The binder covers a stretch of β-sheet on a flavoprotein from Bacillales, along with a neighbouring helix and loop near the target's C-terminus. This surface has a hydrophobic centre and a charged rim rich in arginine.

Target sequence: MEVTFRQFLDTYLEAWRSSSLTDLKEMISPDYQAREITGGEIDDFGYKESINGWEQGFQFVKESNAKWIVDEISIIPLRADESMVILSATMMINENKLETANLLFQTFKRNSQDEWKLVRSHIEAGIPNSQLDRIQFKSFVE

Starting minibinder, 78 residues: MPRRSFDELLDEIERQADEDEDAAADVVIALFRFFEAERERGRRYSREEIEAALEVFRLPVSPYPPEVLEELVEHLLE

Predicted starting complex, target first:
């Protein structure tokens, strides 16, 4: 059965929110590349490093009183087989939201087998949640 | 005339934003960084695709010099 991008994205987000590495790995392309920018420092990494990072984060959440907060900000359909999704991701630990979040620009492409896969991420890390909360509820001024 | 670098243009956006608009400026800057990273990887987007992304957020182009935003877009199209 052919899966719509909306259905795929819901499954992707649920895998993340539930810390399911088994499910998440199936949705990531082996050719995946990521860039993370933290305080001006650029870190480029591929599939292997990314899976290790997700594994460590998911293990932390499962072993602590923590929950992912992953918010879908926008879906930008770039091409028929390519969409970019803007997300924010942070954690709640012991009922306290972290002070910062990551702002993610994630590109998904449909492969030759008609499966959607995550192929690239651009990540702006360490953004204060007070700034992100203003974006989510305010119109931009012209 | 010497062209301003991509980073100098992003700094100008940050400098022009007032304190009530600094979160919007951060999103604009992040979006341009996304497009620049894609360009570095050999992925080119059309002007229409770049402008569509800017419009989705209703990004605050009015408080910024339109020439700065146009120069940024021109960098991305190269």
């Amino acid at each position: 059965m052919e899966v719509t991008f909306r259905q795929f994205l819901d499954t992707y987000l649920e895998a993340w929110r539930s810390s399911s590495l088994t499910d998440l790995k199936e949705m990531i392309s082996p050719d995946y590349q990521a860039r993370e920018i933290t305080g001006g420092e650029i870190d480029d990494f591929g599939y292997k490093e990314s899976i290790n990072g997700w594994e460590q984060g998911f293990q932390f959440v499962k072993e602590s009183n923590a929950k992912w907060i992953v918010d879908e900000i926008s879906i930008i359909p770039l091409r028929a087989d390519e969409s970019m999704v803007i997300l924010s991701a942070t954690m709640m630990i012991n009922e306290n939201k972290l002070e910062t979040a990551n702002l993610l620009f994630q590109t998904f492409k449909r492969n030759s087998q008609d499966e959607w896969k995550l192929v690239r991420s651009h990540i702006e890390a360490g953004i204060p949640n007070s700034q992100l909360d203003r974006i989510q509820f305010k119109s931009f001024v012209e | 005339m010497p062209r301003r670098s991509f980073d100098e243009l992003l700094d100008e956006i940050e400098r022009q934003a007032d304190e009530d608009e600094d979160a919007a400026a951060d999103v604009v800057i992040a979006l341009f960084r996304f497009f620049e990273a894609e360009r570095e990887r050999g992925r080119r987007y059309s002007r229409e695709e770049i402008e569509a992304a800017l419009e989705v957020f209703r990004l605050p182009v009015s408080p910024y010099p339109p020439e700065v935003l146009e120069e940024l877009v021109e960098h991305l199209l190269e």

The binder meets the target mainly through its second and third helices. Each variant applies edits to the running best, initially this starting design. All structures and effects on binding come from a computational model, and none is measured.

## Variant 1

Should R58A be considered a gain-of-binding variant?

Prediction: No, binding is neutral. R58, in the binder's third helix, only grazes target S139, and alanine makes no lasting contact, so there is apparently little to lose. Binder D22 also gives up its salt bridge to target R134. The starting design stays.

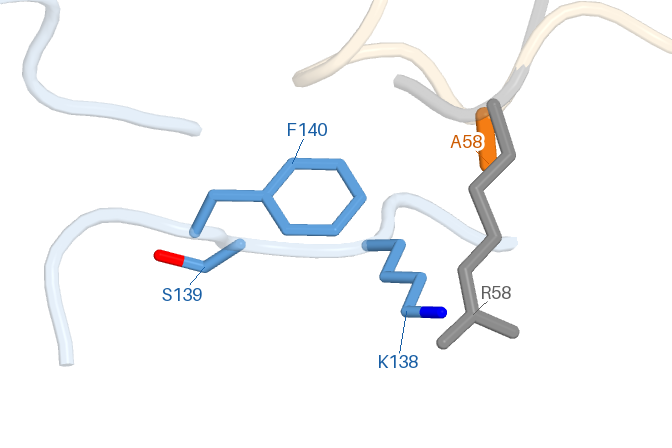
R58A is shown with the old side chain in gray, the new one in orange, and target K138, S139 and F140 in blue. Throughout, dashed lines are the polar contacts of just the one model drawn; the text goes by what most predictions agree on, which may be fewer bonds.

## Variant 2

Is A30I/R33M/S62R worth synthesizing if the goal is tighter binding?

Prediction: No, it probably binds far worse, and no reliable pose emerges. Beforehand, binder A30 rests against target F105 and E124, binder R33 pairs with that glutamate, and binder S62 has no stable contact. Isoleucine may crowd a tight space, and methionine cannot form the salt bridge, but the effects cannot be separated.

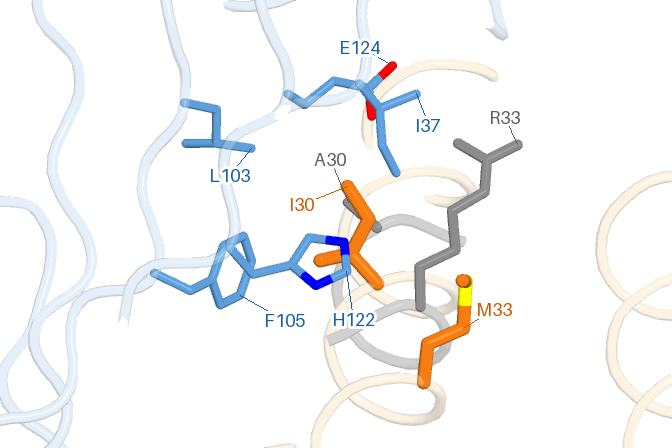
A30I and R33M are shown with target I37, F105, H122 and E124.

## Variant 3

Quick check on F34D/E40R: gain, loss, or wash?

Prediction: A large loss, with no dependable placement of the binder. F34D puts a charge where a ring lay against target M84, F105 and H122, while E40R turns a salt-bridge partner of target R35 into a like charge. Either could be responsible.

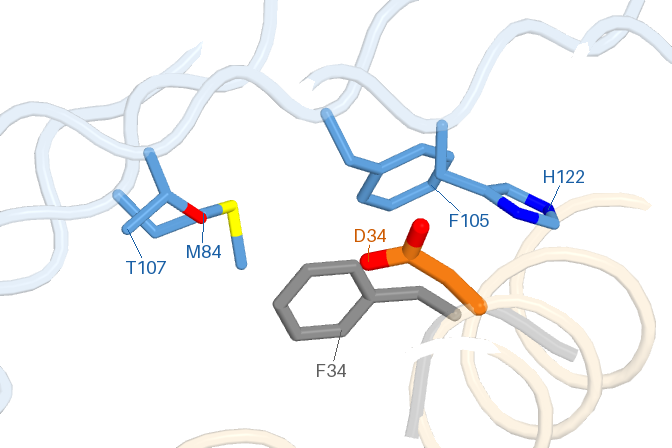
F34D is overlaid on the earlier pose beside target M84, F105, T107 and H122.

## Variant 4

How would binding shift if the binder took on D26P/V27P?

Prediction: It would probably strengthen. Originally, binder D26 only brushes target Q131, and binder V27 lies against target I135. The pose moves, and both prolines meet target I127 and Q131, with the I135 contact retained. Proline is often tolerated at the start of a helix, as here in the second, and may stiffen it while offering a nonpolar surface. The pair enters the running best.

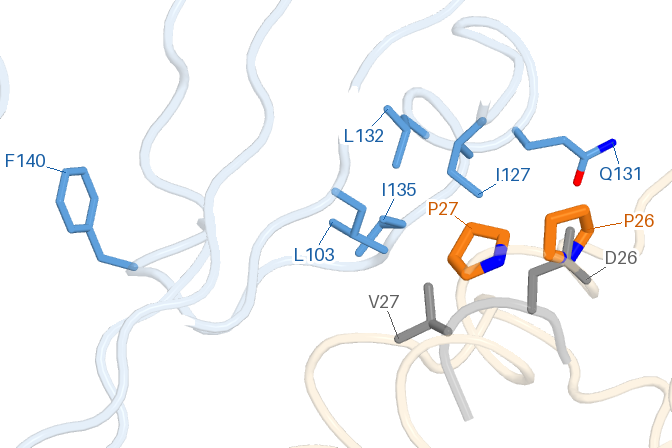
D26P and V27P are shown with target I127, Q131, L132 and I135.

## Variant 5

Which bin fits P60Y: stronger binder, weaker binder, or no change?

Prediction: Stronger binder. Proline at this third-helix position scarcely reaches target Q136. Tyrosine packs against target Q131, L132, R134 and I135 and hydrogen-bonds to the backbone of that stretch. A large ring with a polar tip plausibly suits a segment offering both side-chain surface and accessible backbone. P60Y is carried forward.

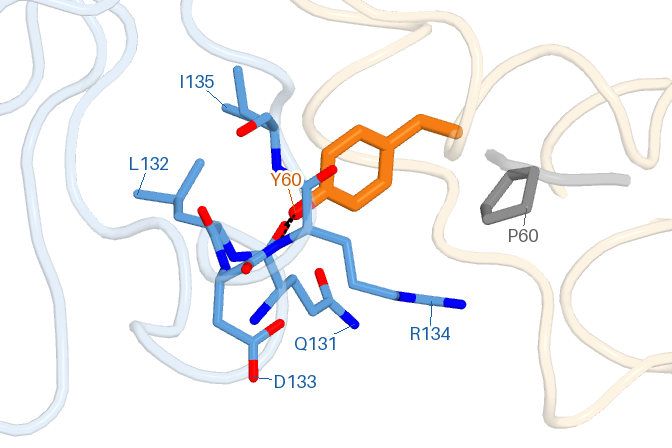
P60Y is shown beside target Q131 through I135, with the old binder overlaid on the new pose.

## Variant 6

Does P26D/R41W count as a gain-of-binding variant?

Prediction: No, it loses binding. Aspartate gives up the proline's packing against target Q131. Tryptophan, in the second helix, keeps the arginine's contact with target R120 and removes a like-charge pairing. That looks benign, so the lost proline is the likelier cause, though neither edit is tested alone.

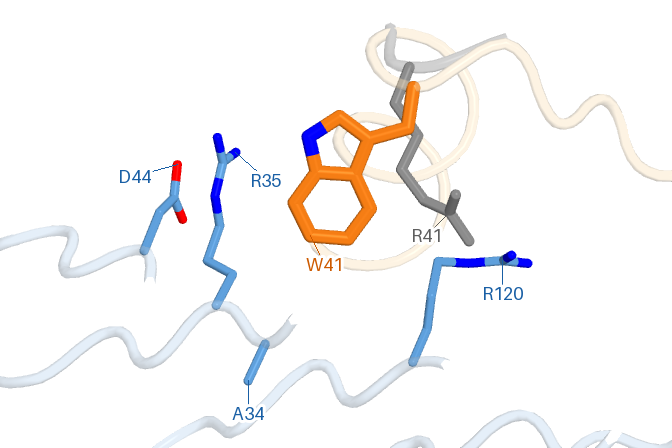
R41W is shown with target A34, R35, D44 and R120.

## Variant 7

For tighter binding, is R41V/A52L/F57L worth making?

Prediction: No, it probably binds worse. Binder F57 reaches from the third helix to target I86, L103, F105 and I135, of which leucine retains only the last. Valine loses the contact with target R120. Binder L52 adds packing against target I76 and F140, apparently too little to compensate.

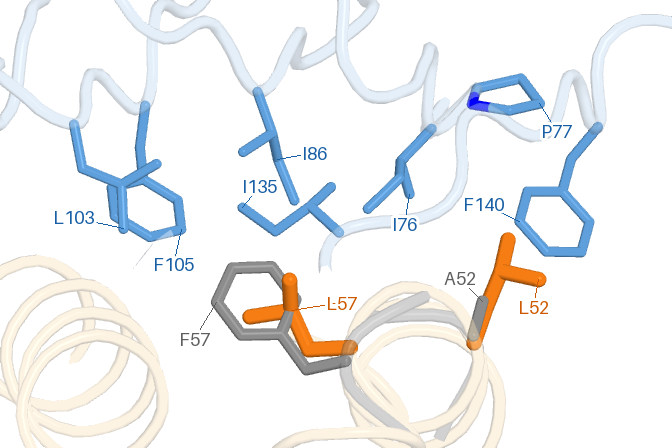
A52L and F57L are shown with target I76, I86, L103, F105, I135 and F140.

## Variant 8

Is P26N/P27S/F57L a gain, a loss, or a wash?

Prediction: A large loss, with no convincing bound arrangement. Both prolines that lay against target Q131 become more flexible polar residues, and the ring over the hydrophobic centre goes again. Weakening these two regions together may explain the size of the drop.

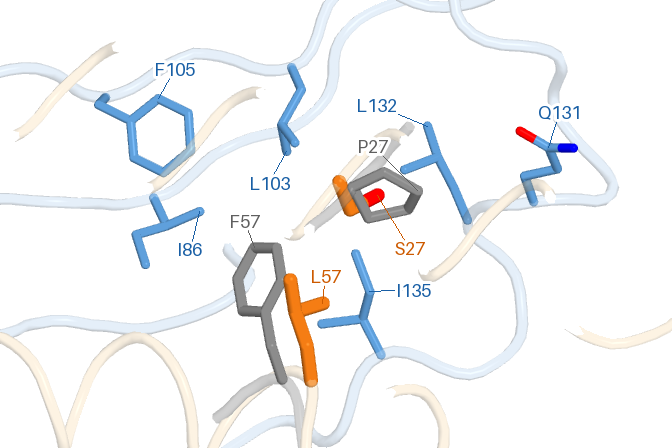
P27S and F57L are overlaid on the earlier pose beside target I86, F105, Q131 and I135.

## Variant 9

What would happen to binding with A30L/R33K?

Prediction: It would likely weaken sharply, and the pose becomes uncertain. Lysine keeps the charge but may not reproduce arginine's contacts with target I37 and E124. As in variant 2, binder A30 grows, suggesting limited room beside target F105, although both variants also replace binder R33.

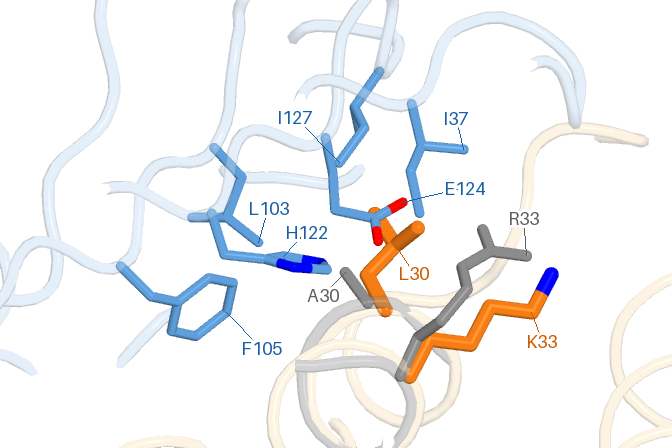
A30L and R33K are overlaid on the earlier pose beside target I37, F105, H122 and E124.

## Variant 10

Where does R43H/L59P belong: stronger binder, weaker binder, or no change?

Prediction: No change. In the loop between the binding helices, binder R43 pairs with target E82 but sits near the positive target R79. Histidine instead packs against and hydrogen-bonds to target R120, seemingly an even trade. Binder position 59 touches target R134 as either leucine or proline. Neither edit is kept.

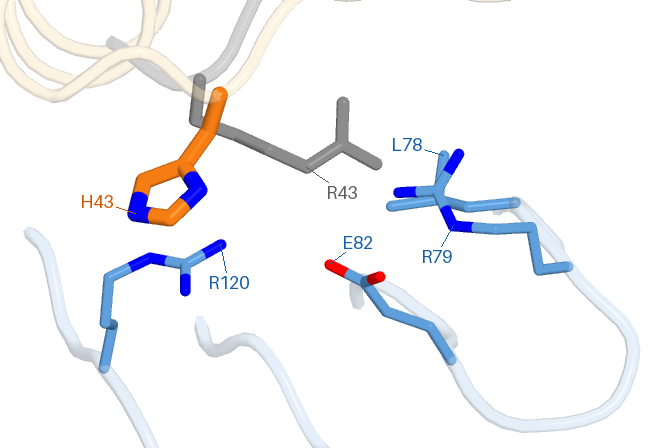
R43H is shown with target L78, R79, E82 and R120.

## Variant 11

Should A24D/Y60P be classed as gaining binding?

Prediction: No, it loses a great deal. In the loop before the second helix, A24D swaps packing against target Q131 for a salt bridge to target R134. Y60P erases the tyrosine's packing and backbone hydrogen bonds, and the binder moves. Given variant 5, the missing tyrosine is the likely cause.

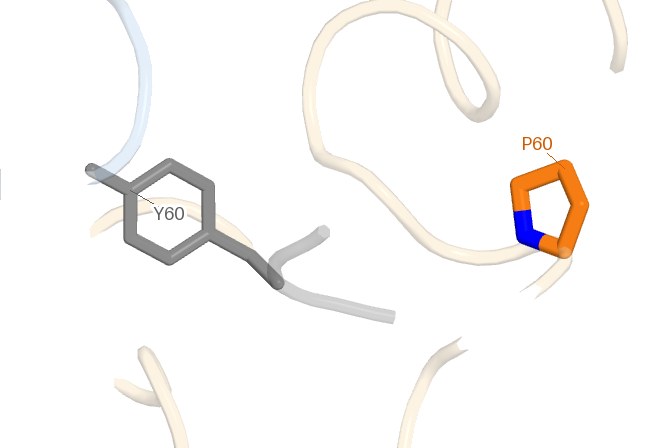
Y60P is shown with the old binder overlaid on the new pose and no target residue near enough to draw.

## Variant 12

Would F34I/L59K be worth synthesizing for a tighter grip?

Prediction: No, it probably binds far worse. Isoleucine still meets target M84, F105 and H122, while lysine leaves target R134 and only skims target Q136. The pose changes, and binder A24 and P26 lose target Q131. A branched side chain may seat the helix differently from a flat ring, but the contacts do not settle which edit matters.

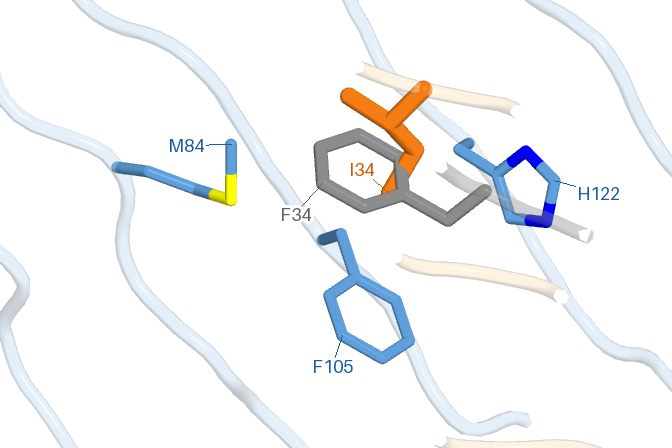
F34I is shown with target M84, F105 and H122.

## Variant 13

Quick check on Y45L: gain, loss, or wash?

Prediction: A large loss. From the loop between the binding helices, tyrosine lies against target L78, whereas leucine finds no steady partner. The distant binder residues A24 and P27 also lose target Q131, so the ring may help position the whole binder.

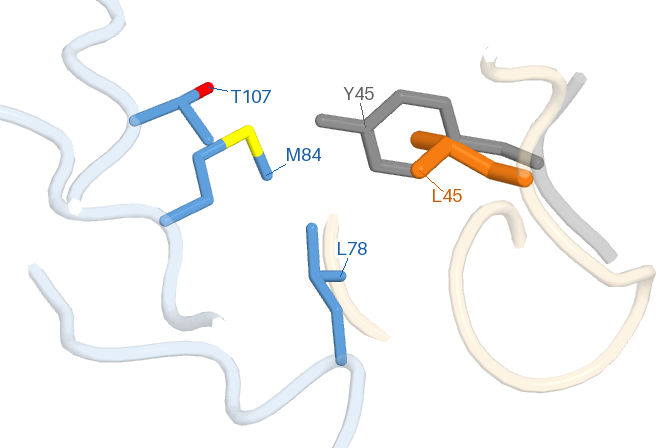
Y45L is shown with target L78, M84 and T107.

## Variant 14

How would binding respond to P26E/R58A/L59P?

Prediction: It would probably not shift. Glutamate preserves the packing against target Q131 and adds a backbone hydrogen bond to it. Alanine drops a hydrogen bond to target Q136, and binder P59 only grazes target R134. Since aspartate lacked steady contact in variant 6, reaching the target may matter more at position 26 than charge does. The running best is unchanged.

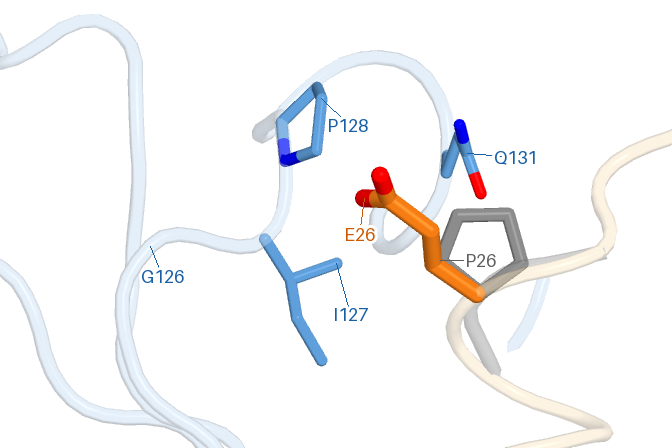
P26E is shown with target G126, I127, P128 and Q131.

## Variant 15

Which bin fits D22Y/F34V/R43D: stronger binder, weaker binder, or no change?

Prediction: A much weaker binder. The pose moves, and binder position 22 transfers its backbone hydrogen bond from target R134 to K138. Binder D43 forms salt bridges with target R79 and K109 but approaches the negative target E82. Valine loses target F105, a plausible cause given the other replacements of binder F34.

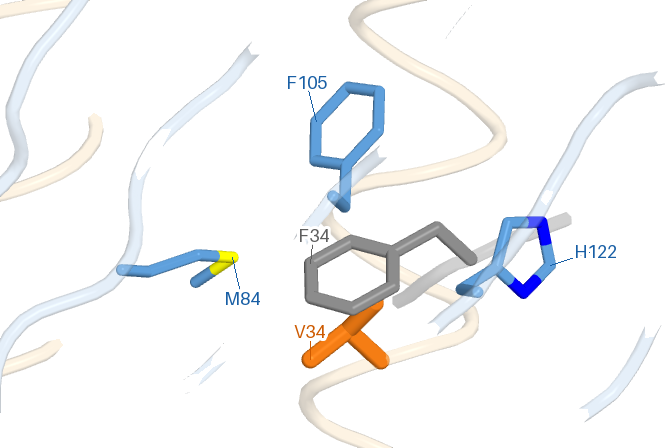
F34V is shown with target M84, F105 and H122.

## Variant 16

Should R43F/A53I/R58A be considered a gain-of-binding variant?

Prediction: Yes, it gains binding. Phenylalanine replaces mixed charge interactions with packing against target R120, whose flat charged group can suit an aromatic ring. In the third helix, alanine hardly reached target I76, while isoleucine packs against target I76 and M84. R58A loses the hydrogen bond to target Q136 and was neutral alone earlier, so the gain probably comes from one or both of the other edits. All three are kept.

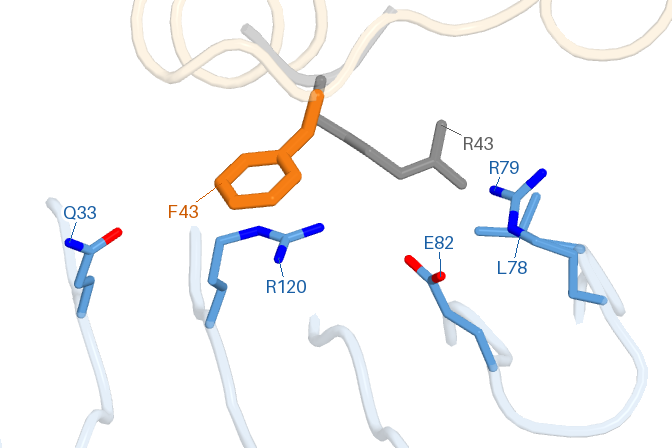
R43F is shown with target Q33, L78, R79, E82 and R120.

## What the target wants

Variant 16 is the overall best. It carries D26P/V27P/R43F/A53I/R58A/P60Y and is predicted to bind far better than the start, with a confidently modelled interface.

Final sequence: MPRRSFDELLDEIERQADEDEDAAAPPVIALFRFFEAERERGFRYSREEIEAILEVFALYVSPYPPEVLEELVEHLLE

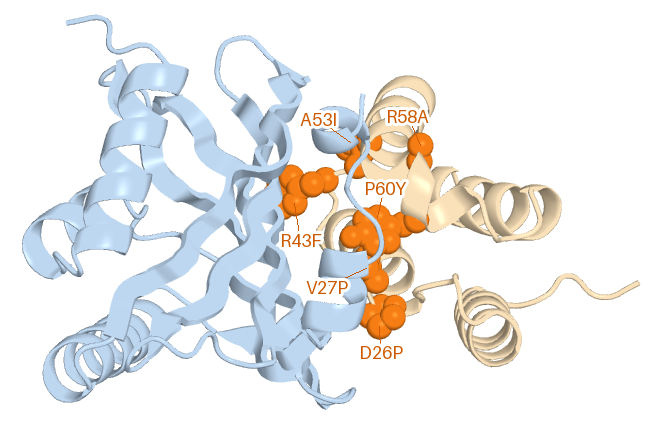
The final complex shows the target in pale blue, the binder in pale orange, and side chains that differ from the start as orange spheres.

The predictions favor aromatic side chains spread across the site. Single edits support binder Y60, against the target segment around I135, and binder Y45, on target L78. Combined edits point to binder F34 and F57 on the hydrophobic centre around target F105, next to a small binder A30 and a salt bridge from binder R33 to target E124.

Around this core, they favor binder prolines at 26 and 27 near target Q131, and the combination of isoleucine at 53 on target I76 and M84 with phenylalanine at 43 on target R120. Binder position 58 does not appear to need arginine.

They argue against replacing the aromatic rings with aliphatic or charged residues, and against enlarging binder A30 while replacing R33. New salt bridges at the rim do not rescue predicted binding in variants that give up binder F34 or Y60.